Side-chain replacements in a nanobody modelled against a bacterial peroxiredoxin

The target was a bacterial peroxiredoxin: MMENNKKMLVFCGSDDPSKSFPPFMLGCGAQAMDMELTLFFTLSGLNIIRRGYAERIQLPGAPKTLPEFLQIAKENGARFIACSAAFPILGIKGDDFIEGVEYGGIAEFVSLAEEADVVLTFC

The starting nanobody, numbered sequentially along its chain, was: QVQLVESGGGSVQAGGSLRLSCAASGNTSSIDFMGWFRQGPGKEREGVASIFLSVGLTYYTDSVKGRFTISQDNAKNTIYLQMNSLKPEDTAMYFCAGWRDNKEVSRELDEVEYWGRGTQVTVSS

The predicted pose of the binder on its target:
Amino acid sequence: MMENNKKMLVFCGSDDPSKSFPPFMLGCGAQAMDMELTLFFTLSGLNIIRRGYAERIQLPGAPKTLPEFLQIAKENGARFIACSAAFPILGIKGDDFIEGVEYGGIAEFVSLAEEADVVLTFC
Amino acid sequence: QVQLVESGGGSVQAGGSLRLSCAASGNTSSIDFMGWFRQGPGKEREGVASIFLSVGLTYYTDSVKGRFTISQDNAKNTIYLQMNSLKPEDTAMYFCAGWRDNKEVSRELDEVEYWGRGTQVTVSS
Repeated sequence: MMENNKKMLVFCGSDDPSKSFPPFMLGCGAQAMDMELTLFFTLSGLNIIRRGYAERIQLPGAPKTLPEFLQIAKENGARFIACSAAFPILGIKGDDFIEGVEYGGIAEFVSLAEEADVVLTFC
Repeated sequence: QVQLVESGGGSVQAGGSLRLSCAASGNTSSIDFMGWFRQGPGKEREGVASIFLSVGLTYYTDSVKGRFTISQDNAKNTIYLQMNSLKPEDTAMYFCAGWRDNKEVSRELDEVEYWGRGTQVTVSS
């Protein structure tokens, strides 16, 4: 049996419900299988982790709301990384995001992807 | 330290074009991005466009998308802002800026580190 330290990296580039819910459905599932989960948010996907925004993203028939999914993933140790590359131009501040969000640049995503066992992309 | 020198500002009628230049000198390896900010009369300074110098990835604020183009000359440590279809609301002091990408995990965002003196752009009706 391989070690139980497999890593899943999920690229979240869109706040469309069909692209914002599956990262958590699959990501939380990966955590239940003892994988380390990292979610990397960019483009409109940054809205998923903005304060008060996830409540506005709705998928009819989903078993949980997006805020509930965010909380579950966080409680199970997921890393939420916001891509900071455009932040100065867009005027984005750290208070714009939910508690516990980390900031990383383009090089950090590439480094994480190189080490990941599974990379999923939702754009 | 990094020094940023803008040029190319001036007056133009609405619908016209201007091209701004910003030359960087000094310890330019200490910056990952260069970009343009502007401050209009009675307004706060706002971002306009930026470029990730190593790969040429560009970002624009919504108010200038499709009208402004940021570019770079890799050999000269210089960026440009081509400003087309200018409107009176584009009137502002335009500042060149330089900053680093976030390479460490942080809950706070770094401020823009280097600023030019600015160049005035005036667009008349």

All structures and binding changes described here were computed predictions, not measurements.

In step 1, the predicted effect of p.Tyr59His + p.Leu109His was weaker binding. Binder Tyr59 in CDR2 had rested against target Ala85 and Ala86, and binder Leu109 in CDR3 against target Phe87, Lys93 and Tyr103. The variant could not be placed reliably. Polar histidines may have suited these largely nonpolar contacts poorly, and the starting design remained the current lead.

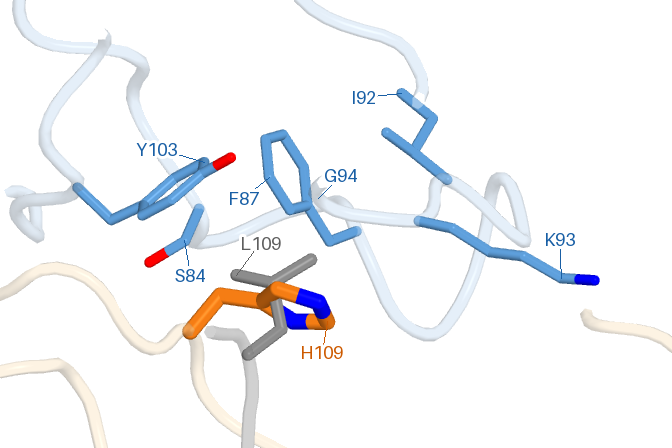
The p.Leu109His replacement (old side chain gray, new orange) is shown with target Phe87, Lys93 and Tyr103 (blue). The close-ups each come from a single predicted structure, whose polar contacts are dashed; a bond that most other predictions lack is treated as absent in the text.

Carrying p.Tyr59Trp + p.Trp99Val, the modelled complex of step 2 appeared far less stable than that of the current lead. Binder Trp99 in CDR3 had covered Pro88 and Ile89 on a target helix. No dependable binding geometry emerged, so either the loss of that broad ring or the extra bulk at binder position 59 could have been responsible.

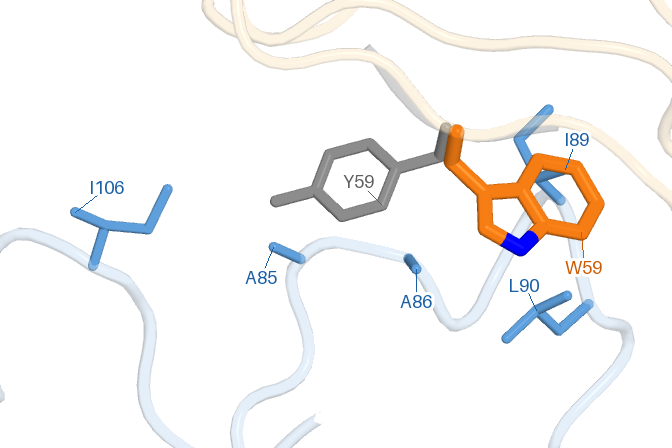
The p.Tyr59Trp replacement is overlaid on the earlier pose, near target Ala85, Ala86 and Ile89.

Following p.Phe52Thr + p.Ser106Trp in step 3, the nanobody was predicted to bind much more weakly. Binder Phe52 in CDR2 had contacted target Ile106, while binder Ser106 in CDR3 had shared a backbone hydrogen bond with target Tyr103. The new arrangement was uncertain, but threonine offered less nonpolar surface, and tryptophan may have crowded the paired backbones.

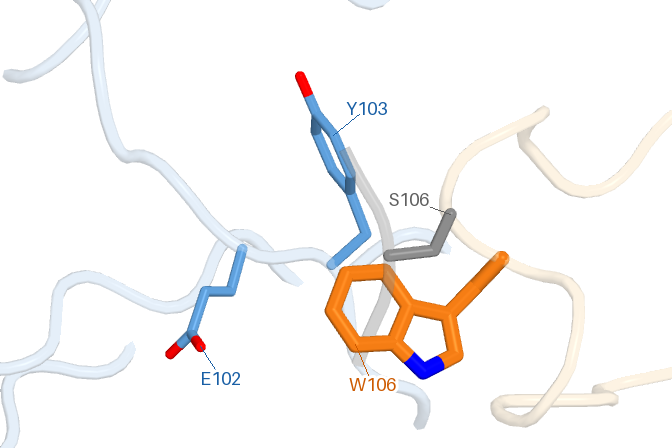
The p.Ser106Trp replacement is overlaid on the earlier pose, near target Glu102 and Tyr103.

When p.Phe52Tyr was introduced in step 4, the predicted stability of the complex was essentially no different. Tyrosine met target Ile106 as phenylalanine had, suggesting that the ring supplied the contact and the hydroxyl added little. The replacement was not kept.

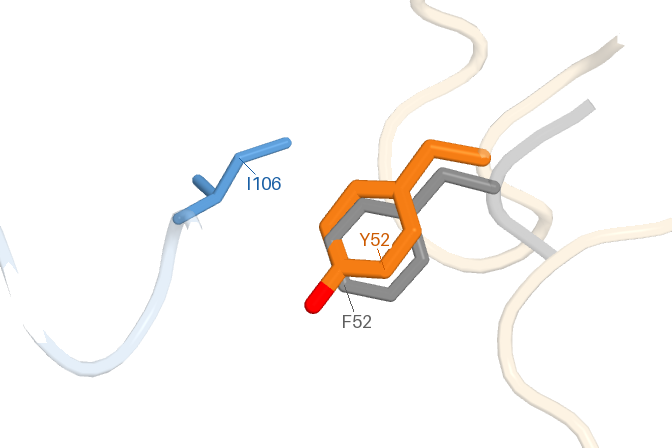
The p.Phe52Tyr replacement is shown with target Ile106.

In step 5, p.Arg107Ile spared predicted affinity. Binder Arg107 in CDR3 had lain against target Gly100, whereas isoleucine only grazed target Glu102 and Tyr103. The arginine's charge and contact thus seemed dispensable, and the current lead stood.

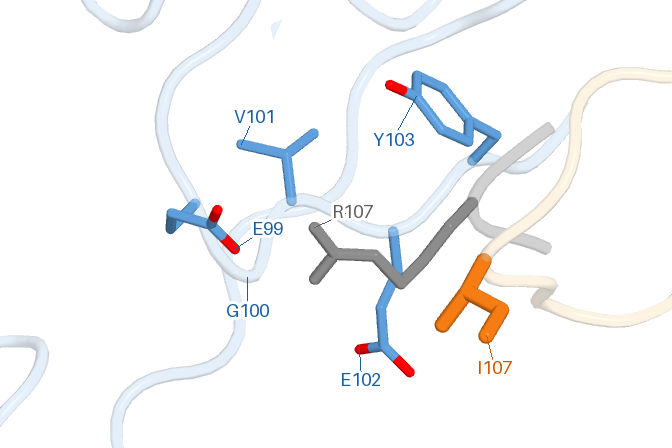
The p.Arg107Ile replacement is shown with target Gly100, Glu102 and Tyr103.

The expected effect of p.Phe52Ile, in step 6, was weaker binding. The model gave no trustworthy placement from which to judge the contact with target Ile106. Since tyrosine had been tolerated, this position probably needed the reach or flat face of an aromatic ring, beyond hydrophobicity alone.

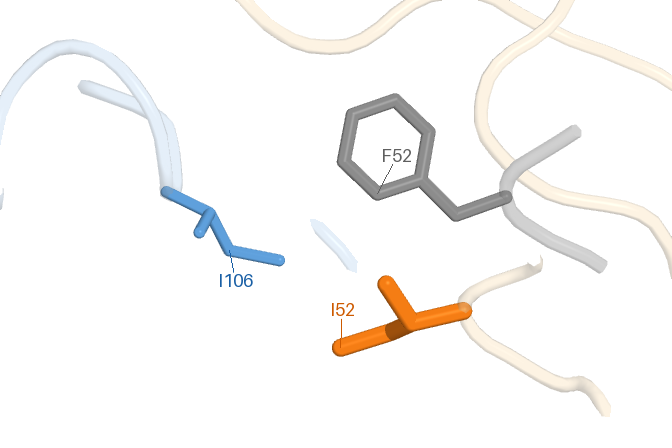
The p.Phe52Ile replacement is shown with target Ile106.

With p.Trp99Leu + p.Val105Gln, the modelled complex of step 7 appeared much less stable than that of the current lead. Binder Val105 in CDR3 had leaned on target Glu102, and the variant's contacts were unresolved. Leucine may have been too small to cover target Pro88 and Ile89 as tryptophan had, although the glutamine could also have contributed.

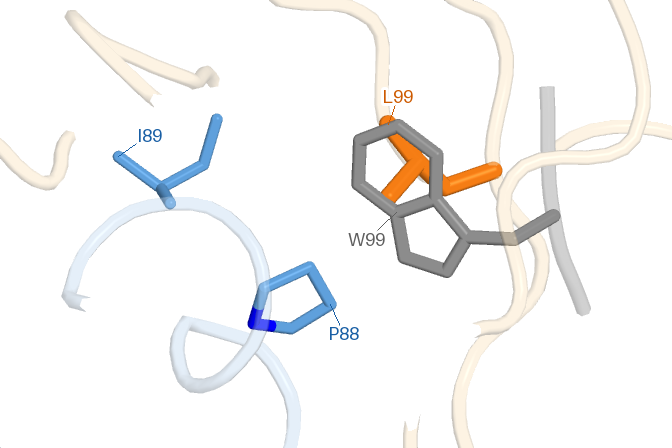
The p.Trp99Leu replacement is shown with target Pro88 and Ile89.

Following p.Ser50Trp + p.Arg107Tyr in step 8, the nanobody was expected to bind more weakly. Binder Ser50 in CDR2 had sat against target Ile89, and the variant found no convincing fit. Because binder position 107 had tolerated losing its contact with target Gly100, crowding by the tryptophan seemed the likelier cause.

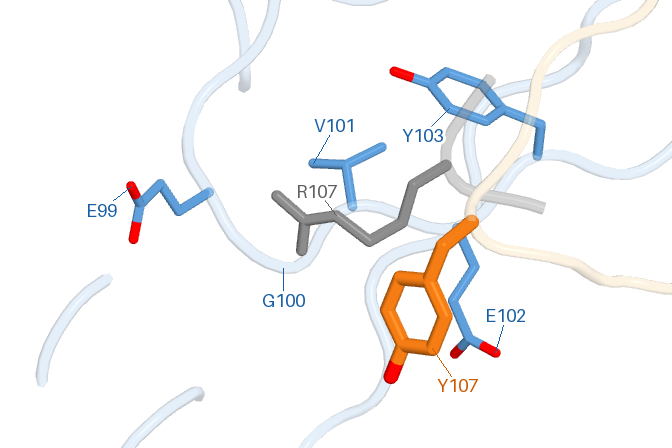
The p.Arg107Tyr replacement is shown with target Gly100, Glu102 and Tyr103.

When p.Glu108Thr was introduced in step 9, the computed complex was about as tight as before. Both side chains at this CDR3 position merely brushed target Tyr103, which probably left little to gain or lose. The current lead was retained.

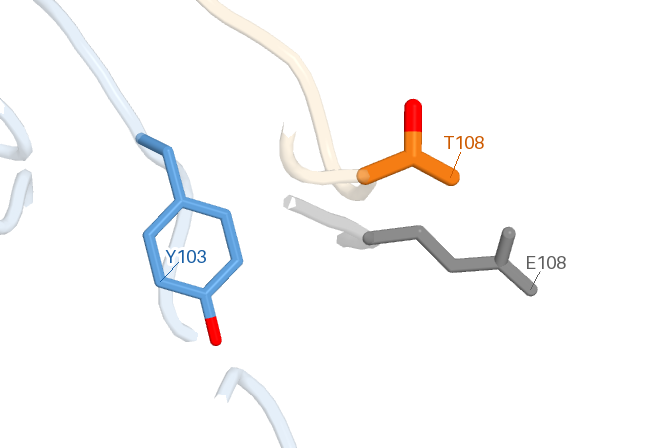
The p.Glu108Thr replacement is shown with target Tyr103.

In step 10, p.Arg107Lys left predicted affinity much as it was. Lysine kept the positive charge but exchanged the contact with target Gly100 for a glancing approach to target Glu102 and Tyr103. As with isoleucine, the result suggested a peripheral position, and the replacement was not adopted.

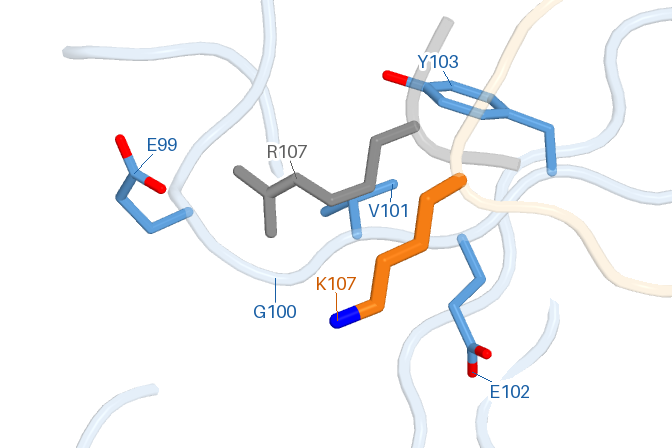
The p.Arg107Lys replacement is shown with target Gly100, Glu102 and Tyr103.

The computed effect of p.Ser50Trp + p.Trp99Leu, in step 11, was far weaker binding. Both original residues had touched target Ile89, and the variant could not be positioned with confidence. A tryptophan at binder position 50 apparently could not stand in for the one at 99, though neither replacement was examined alone.

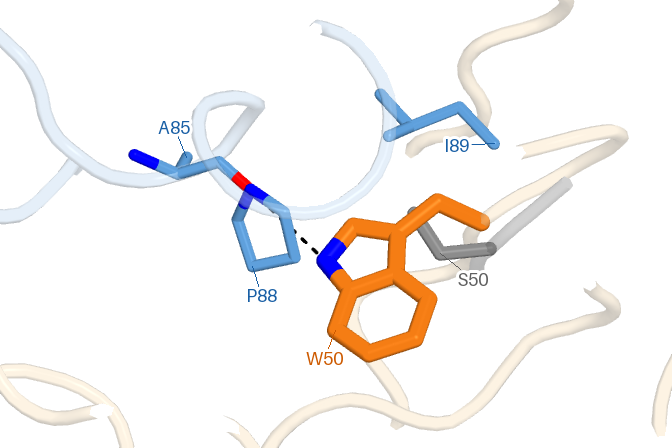
The p.Ser50Trp replacement is shown with target Ala85, Pro88 and Ile89.

Carrying p.Asp101Tyr, the modelled complex of step 12 appeared less stable than that of the current lead. Binder Asp101 in CDR3 had lain against target Gly105 and hydrogen-bonded to the backbone of target Ile106. The tyrosine's contacts were uncertain, but a bulky ring probably could not reproduce a short carboxylate's approach to that backbone.

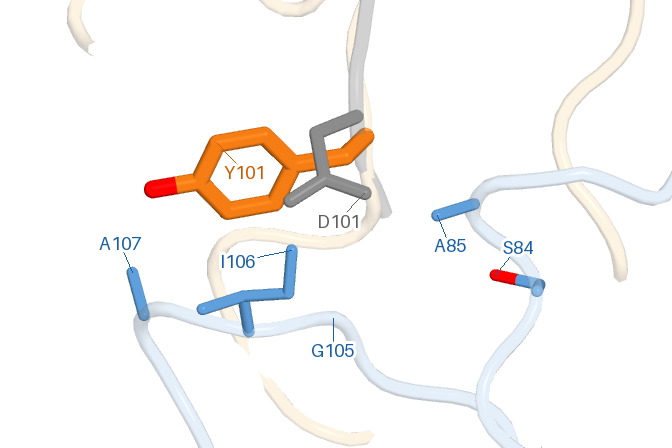
The p.Asp101Tyr replacement is shown with target Gly105, Ile106 and Ala107.

Following p.Phe33Trp + p.Tyr59Ile in step 13, the nanobody was predicted to bind more strongly. In CDR1, binder Trp33 kept the phenylalanine's contact with target Ala85 and also reached target Ile106. Binder Ile59 met target Ala86 and Ile89, where tyrosine had met Ala85 and Ala86, and binder framework residue Thr61 gained a contact with target Ile89. Fuller coverage of this nonpolar patch plausibly explained the gain, which could not be assigned to either replacement. The variant became the current lead.

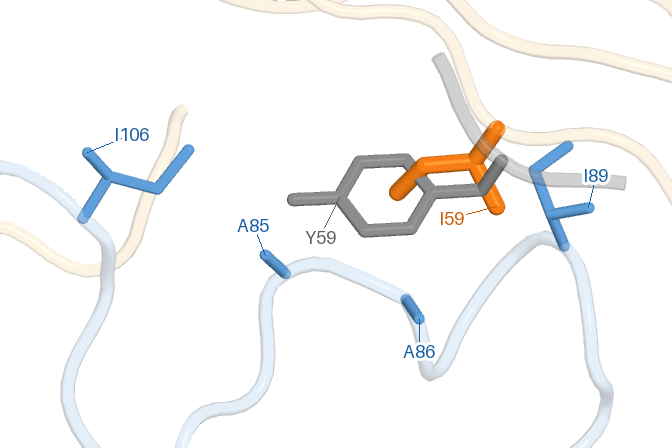
The p.Tyr59Ile replacement is shown with target Ala85, Ala86, Ile89 and Ile106.

When p.Leu109Pro was introduced in step 14, the predicted complex was weaker. Proline still touched target Phe87 and Tyr103 but traded target Lys93 for Gly94, and binder Val105 lost a contact with target Ile81. Proline's shorter reach and constrained backbone may have shifted this part of CDR3, and leucine was retained.

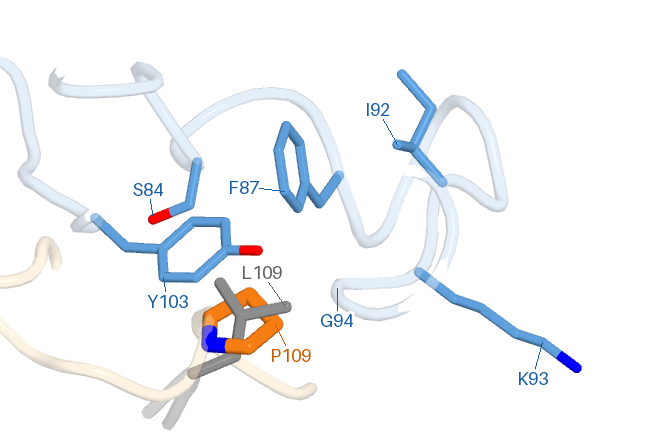
The p.Leu109Pro replacement is shown with target Phe87, Lys93, Gly94 and Tyr103.

In step 15, p.Ser50Thr + p.Ser106Arg severely compromised predicted affinity. Binder Thr50 still touched target Ile89, and binder Arg106 kept the backbone hydrogen bond with target Tyr103. However, binder Ile59 parted from target Ile89, and binder Asn102 lost its backbone hydrogen bond with target Gly105. One or both larger side chains may have displaced their neighbours, and neither was kept.

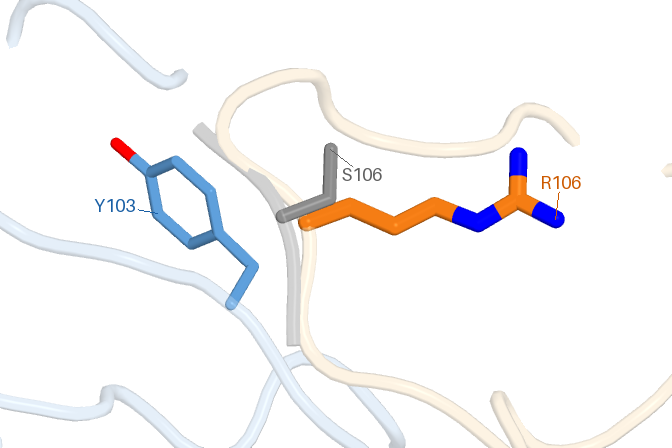
The p.Ser106Arg replacement is shown with target Tyr103.

The predicted effect of p.Asn102Leu, in step 16, was much stronger binding. In the current lead, Asn102 of CDR3 had touched target Gly104 and made hydrogen bonds to target Ser84 and the Gly105 backbone. Leucine gave up both bonds and lay against target Tyr103 and Gly104, while binder Leu57 and Asp101 each gained packing against target Ile106. The added nonpolar contact apparently outweighed the lost bonds, and the replacement was carried forward.

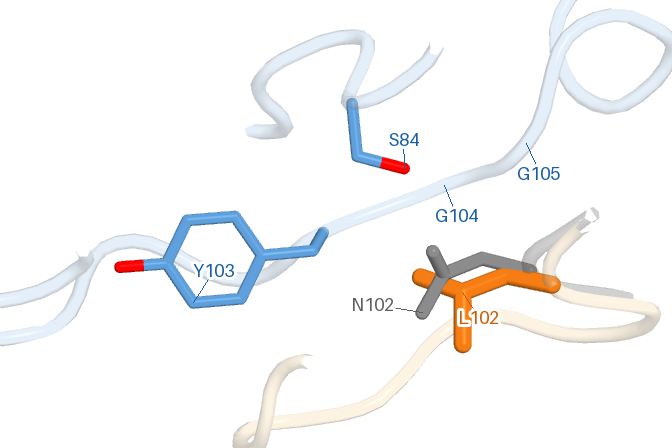
The p.Asn102Leu replacement is shown with target Ser84, Tyr103, Gly104 and Gly105.

The best design overall carried p.Phe33Trp + p.Tyr59Ile + p.Asn102Leu, had a confidently modelled interface, and was predicted to bind far more strongly than the starting nanobody: QVQLVESGGGSVQAGGSLRLSCAASGNTSSIDWMGWFRQGPGKEREGVASIFLSVGLTIYTDSVKGRFTISQDNAKNTIYLQMNSLKPEDTAMYFCAGWRDLKEVSRELDEVEYWGRGTQVTVSS

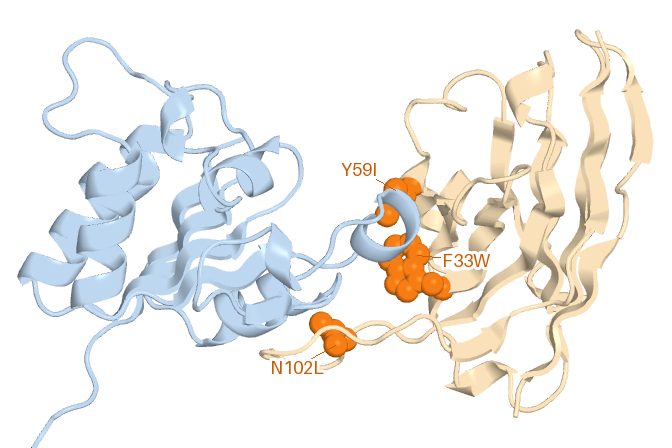
The final complex is shown with the target in pale blue, the binder in pale orange and the replaced side chains as orange spheres.

The predictions favored nonpolar coverage of target Ala85, Ala86, Pro88, Ile89 and Ile106. On the binder, this meant Trp33 together with Ile59, an aromatic ring at 52, and probably Trp99, with framework Phe37 also contacting the helix. Along target residues 103 to 106, they favored binder Leu102 for packing, flanked by Asp101 and Ser106 making hydrogen bonds to the target backbone, while binder Leu109 covered target Phe87, Lys93 and Tyr103. Binder positions 107 and 108 appeared permissive. The predictions disfavored isoleucine at binder position 52, tyrosine at 101 and proline at 109. On the evidence of paired replacements only, they also argued against shrinking binder Trp99 or enlarging binder Ser50 or Ser106.